# Fitting an antibody Fv to the tail of a lipoprotein

A glutamate close to the C-terminus stands out at this site, meeting both antibody chains with its side chain or backbone. The target is a periplasmic or secreted lipoprotein, possibly just one domain of it. Every structure and binding outcome here comes from computational prediction rather than measurement.

Target sequence: MTKVPTLPYTKIVRALQRDGWTIVRQTGSHIRLQKHIGTEVLKLIVPAHRPVKRSTLAHILEQARLSPDRFLELL

Starting Fv: VH: QVQLVQSGSELKKPGASVKVSCKASGYTFTDHKINWVRQAPGQGLEWMGWIHPDLGITTYAQGFTGRFVFSLDTSVSTAYLQISSLKAEDTAVYYCARGRYVRGSGGQYYSVLDVWGQGTTVTVSS VL: DIQMTQSPSTLSASVGDRVTITCRASQSIYEILAWYQQKPGKAPKLLIYKATSLQSGVPSRFSGSGSGTEFTLTISSLQPDDFATYYCQQYDKSPYTFGQGTKLEIK

That glutamate is E73, in a helix that ends just before the last residue, L75. Binder residues carry a VH or VL label, and all others belong to the target. Numbering is sequential along each chain. Each variant is compared with the parent sequence, the best design up to that point.

## 1. VH 110, VH 111 and VL 96

Q: VH Y110 rests against R70, VH S111 grazes E73, and VL Y96 touches and hydrogen-bonds to E73. Predicted weaker or stronger: the binder with VH Y110->L, VH S111->E and VL Y96->S?

A: Much weaker, with no reliable predicted placement on the target. Losing the tyrosines or putting an acid near E73 could be responsible, but the effects cannot be separated. The parent stays.

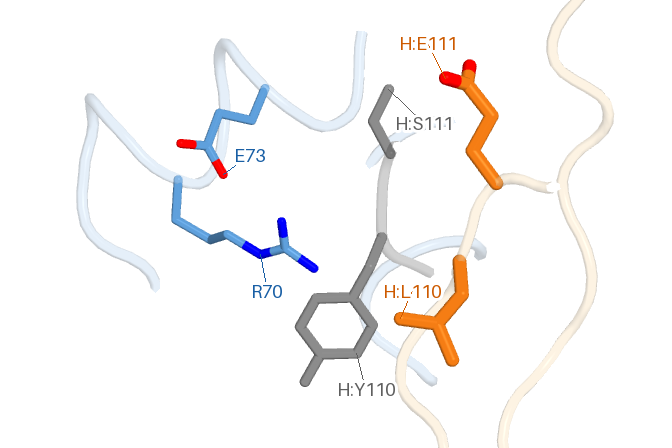
VH Y110->L and VH S111->E near R70 and E73, with old side chains gray, new ones orange and target residues blue. Throughout, dashed lines are the polar contacts of just the one model drawn; the text goes by what most predictions agree on, which may be fewer bonds.

## 2. VH 57, 101 and 109

Q: VH I57 touches L72, while VH Y101 and VH Y109 both lie against R18. VH Y101 also hydrogen-bonds to the E73 and L75 backbone, and VH Y109 uses its own backbone to bond with R18 and R70. Tell me whether the VH I57->H, Y101->N, Y109->N variant gains or loses predicted affinity.

A: It loses a great deal, and its modelled position is uncertain. Removing both rings from R18 is a plausible cause, though VH H57 may contribute. None is kept.

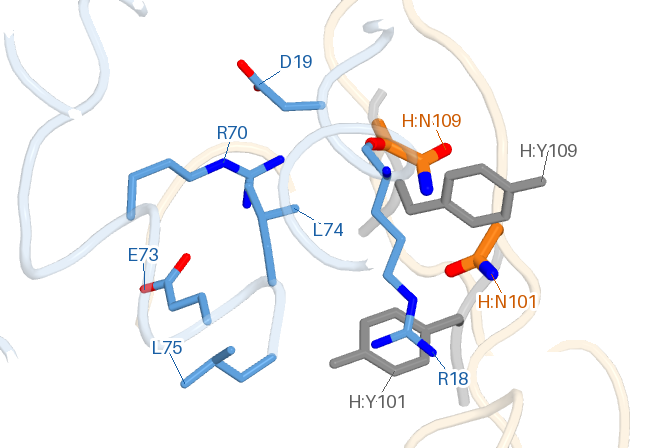
VH Y109->N and VH Y101->N, shown with R18, R70, E73 and L75.

## 3. VH 55, VH 109 and VL 96

Q: VH L55 nestles among L7, K11 and L75, VH Y109 holds R18 and R70, and VL Y96 bonds to E73. If VH L55->F, VH Y109->G and VL Y96->T were made, would you expect a stronger or weaker binder?

A: Weaker, in the prediction, so the parent stays. VH F55 keeps the leucine's partners. VH G109 keeps the backbone bonds but has no side chain to lay against R18, and VL T96 lets go of E73. VH Y101 also loses its bond to E73, VH Q108 its contact with D19, and VH Y110 its contact with R70. CDR-H3 seems to loosen, though no single substitution can be blamed.

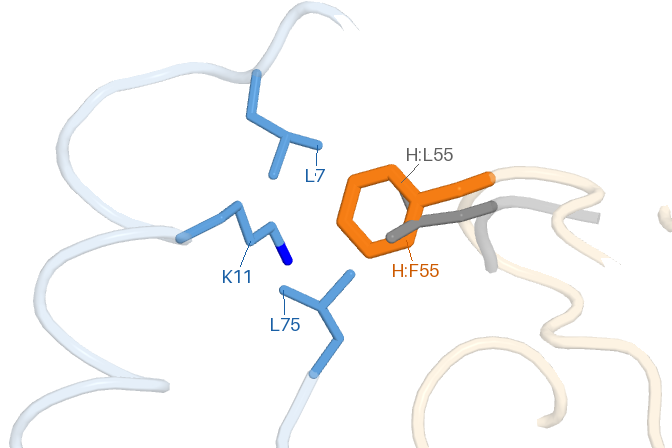
VH L55->F beside L7, K11 and L75.

## 4. VH 54, 109 and 110

Q: VH D54 forms a salt bridge with K11, VH Y109 holds R18 and R70, and VH Y110 leans on R70. How do VH D54->T, Y109->K and Y110->F look for predicted binding?

A: Very poor; modelled binding deteriorates sharply, and no dependable arrangement emerges. Threonine cannot form the salt bridge, and lysine would bring positive charge toward the target's arginines. Either might matter. The variant is dropped.

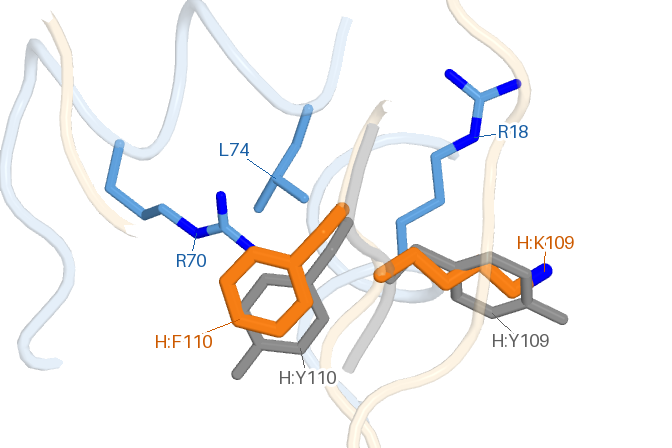
VH Y109->K and VH Y110->F, shown with R18, R70 and L74.

## 5. VH 52

Q: VH H52 touches L75 and hydrogen-bonds to its backbone. Weaker or stronger in the model: the binder with VH H52->N?

A: Stronger, by prediction. Asparagine keeps the hydrogen bond and gives up the packing. Its smaller amide may reach the end of the target chain with less crowding. This variant becomes the parent sequence.

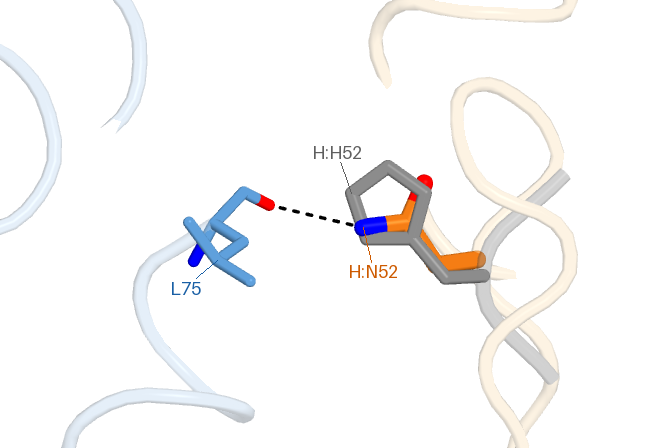
VH H52->N next to L75.

## 6. VH 55

Q: VH L55 sits against L7, K11 and L75. Tell me whether the VH L55->Y variant gains or loses computed affinity.

A: It loses heavily and is set aside. Tyrosine still touches L7 and K11, but no longer L75. Phenylalanine reached all of them in variant 3, so the added hydroxyl may be what fits badly in this greasy patch.

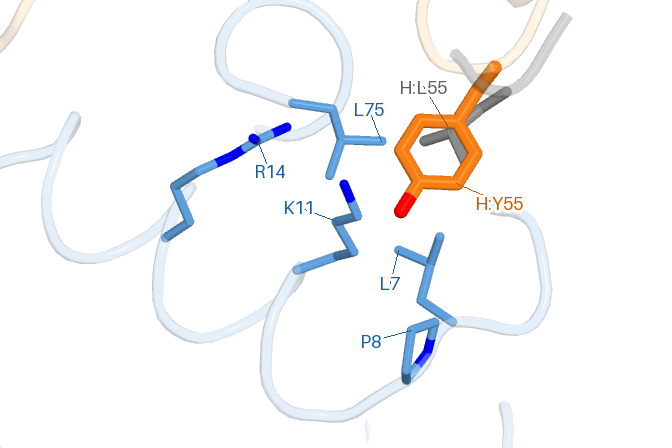
VH L55->Y among L7, P8, K11, R14 and L75.

## 7. VH 106

Q: VH G106, in CDR-H3, has no lasting contact with the target. If VH G106->S were made, would you expect a stronger or weaker binder?

A: Neither; predicted binding is comparable to before. Serine also stays clear of the target, and a new contact between VH Y101 and L74 brings no evident benefit. Glycine stays.

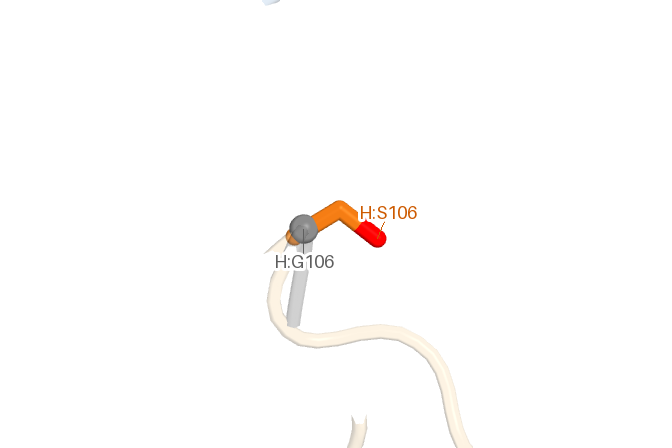
VH G106->S, with no target residue close enough to draw.

## 8. VH 109

Q: VH Y109 lies against R18, and its backbone bonds to R18 and R70. How does VH Y109->R look for modelled binding?

A: Very poor; predicted binding falls steeply. Arginine preserves those contacts and adds a bond to the L74 backbone, but it puts positive charge beside R18. Meanwhile VH Y101 loses its hold on R18, E73 and L75. Repulsion and the disturbed neighbor probably outweigh the new bond, and tyrosine stays.

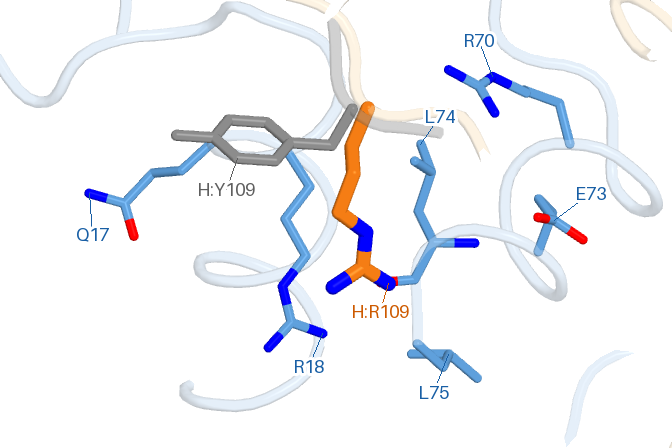
VH Y109->R, shown with R18, R70, E73, L74 and L75.

## 9. VL 92

Q: VL D92, in CDR-L3, makes no consistent contact with the target. Predicted weaker or stronger: the binder with VL D92->L?

A: Stronger. The modelled leucine only brushes E73, which explains little. Removing a negative charge from the glutamate's surroundings may be what helps. The substitution joins the parent sequence.

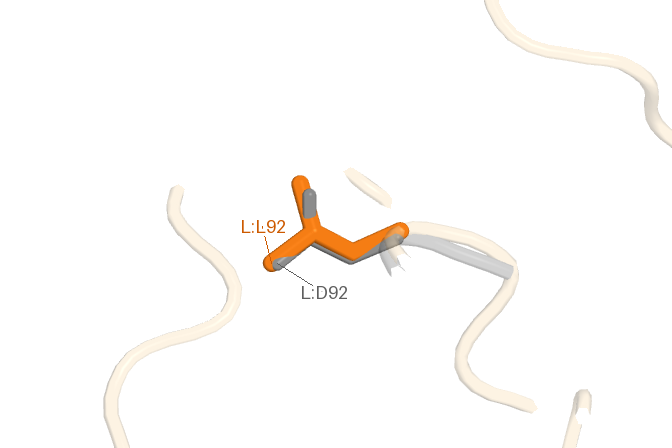
VL D92->L, with no target residue close enough to draw.

## 10. VH 54

Q: VH D54 pairs with the positive charge of K11. Tell me whether the VH D54->E variant gains or loses predicted affinity.

A: Neither; computed affinity is about unchanged. The longer glutamate forms salt bridges with both K11 and R14, but VH L55 slips away from L7 and K11. Gain and loss appear to cancel, and aspartate stays.

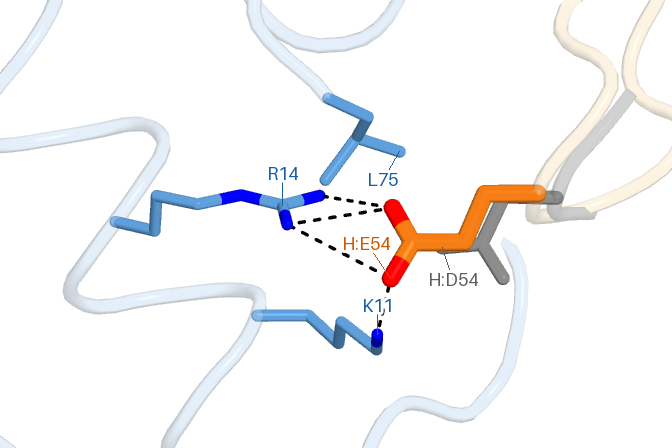
VH D54->E near K11, R14 and L75.

## 11. VH 106

Q: VH G106 still sits clear of the target in a parent that now carries VL L92. If VH G106->S were made here, would you expect a stronger or weaker binder?

A: Neither; the prediction is again comparable. Serine finds no target partner, which suggests that either small residue will do. The parent is unchanged.

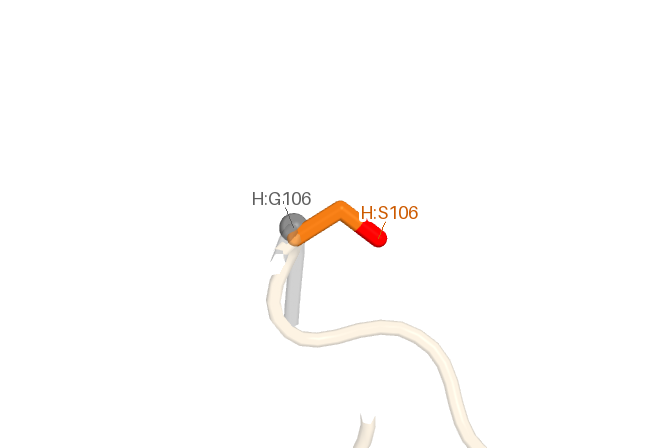
VH G106->S, with no target residue within drawing range.

## 12. VH 101

Q: In this parent, VH Y101 lies against R18 and bonds to the E73 backbone. How does VH Y101->R look for predicted binding?

A: Unremarkable, with modelled binding about the same. Arginine still lies along R18, and bonds to the L75 backbone instead. Those contacts may offset the like charges, a balance that VH R109 did not reach. Tyrosine is retained.

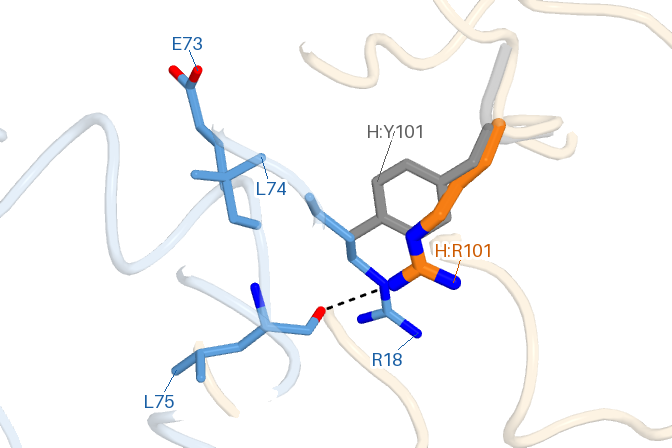
VH Y101->R, shown with R18, E73, L74 and L75.

## 13. VH 101

Q: VH Y101 still spans R18 and the E73 backbone. Weaker or stronger in the model: the binder with VH Y101->S?

A: Weaker, by prediction, and it is not kept. Serine holds no lasting target contact, and VH L55 loses touch with L7. A hydroxyl on so short a side chain apparently cannot replace the ring's reach.

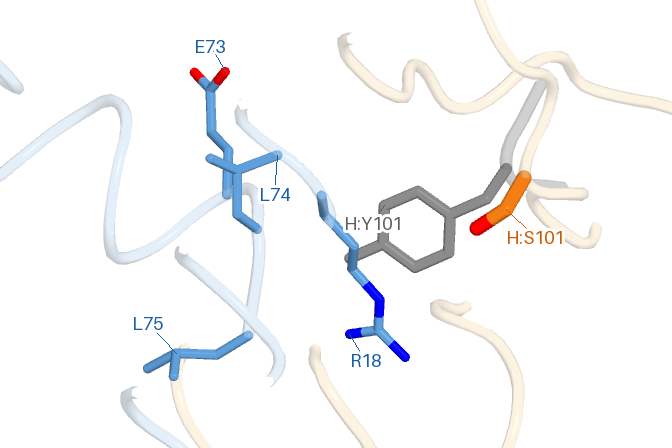
VH Y101->S, shown with R18, E73, L74 and L75.

## 14. VH 53, 101 and 105

Q: VH P53 and VH S105 make no regular target contact, while VH Y101 meets R18 and E73. Tell me whether the VH P53->T, Y101->F, S105->P variant gains or loses predicted affinity.

A: It gains, and all three substitutions enter the parent sequence. VH F101 gives up the hydrogen bond and settles against R18 and L74, which may suit a nonpolar ring. VH T53 and VH P105 stay off the target but could reshape their loops, so the credit cannot be assigned.

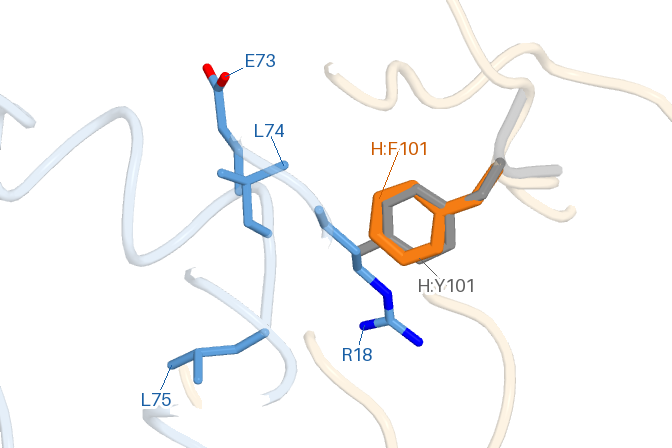
VH Y101->F, shown with R18, E73, L74 and L75.

## 15. VH 101

Q: VH F101 lies against R18 and L74. If VH F101->Q were made, would you expect a stronger or weaker binder?

A: Weaker, in the prediction. Glutamine only skims R18 and E73, and VH L55 loses contact with L7. As with serine, the likely problem is too little surface against R18. Phenylalanine stays.

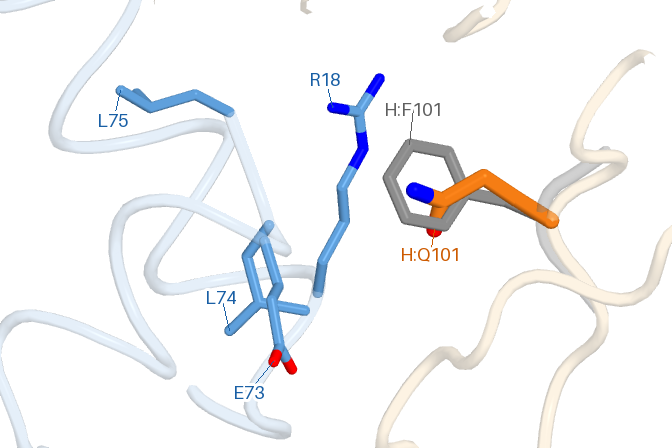
VH F101->Q, shown with R18, E73, L74 and L75.

## What the target asks of a binder

The best design is variant 14, carrying VH H52->N, P53->T, Y101->F and S105->P, plus VL D92->L. It is predicted to bind far better than the starting Fv, with a confidently modelled interface.

Final Fv: VH: QVQLVQSGSELKKPGASVKVSCKASGYTFTDHKINWVRQAPGQGLEWMGWINTDLGITTYAQGFTGRFVFSLDTSVSTAYLQISSLKAEDTAVYYCARGRFVRGPGGQYYSVLDVWGQGTTVTVSS VL: DIQMTQSPSTLSASVGDRVTITCRASQSIYEILAWYQQKPGKAPKLLIYKATSLQSGVPSRFSGSGSGTEFTLTISSLQPDDFATYYCQQYLKSPYTFGQGTKLEIK

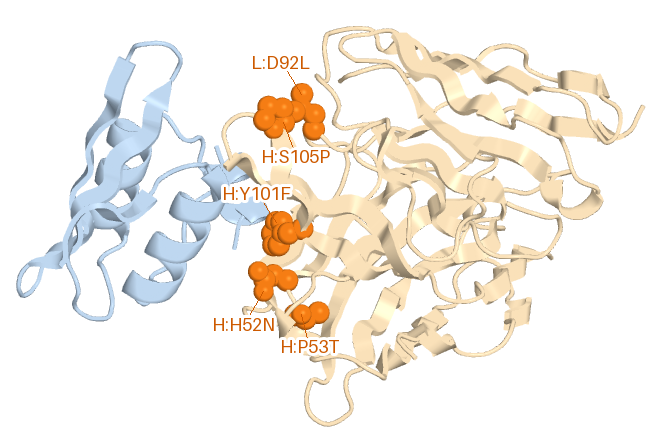
The final complex, with the target pale blue, the binder pale orange and side chains that differ from the start as orange spheres.

Around the target's tail, the predictions favor hydrogen-bond donors: VH K33 to the E73 and L75 backbone, VH N52 to the L75 backbone, and VL Y96 to E73. VH W50 and VH I57 cover L72, and VH Q108 touches D19. Of these positions, only VH 52 was varied alone.

At R18, the predictions favor large side chains, with phenylalanine at VH 101 and tyrosine at VH 109, while VH Y110 rests against R70. Near K11, they favor an acid of either length at VH 54, beside a leucine at VH 55 that also reaches L7 and L75. At VL 92, leucine is preferred to aspartate.

The models argue against serine or glutamine at VH 101, arginine at VH 109, tyrosine at VH 55, and replacing several contacting tyrosines at once. An added salt bridge or hydrogen bond brings no predicted gain here when neighboring residues lose their contacts.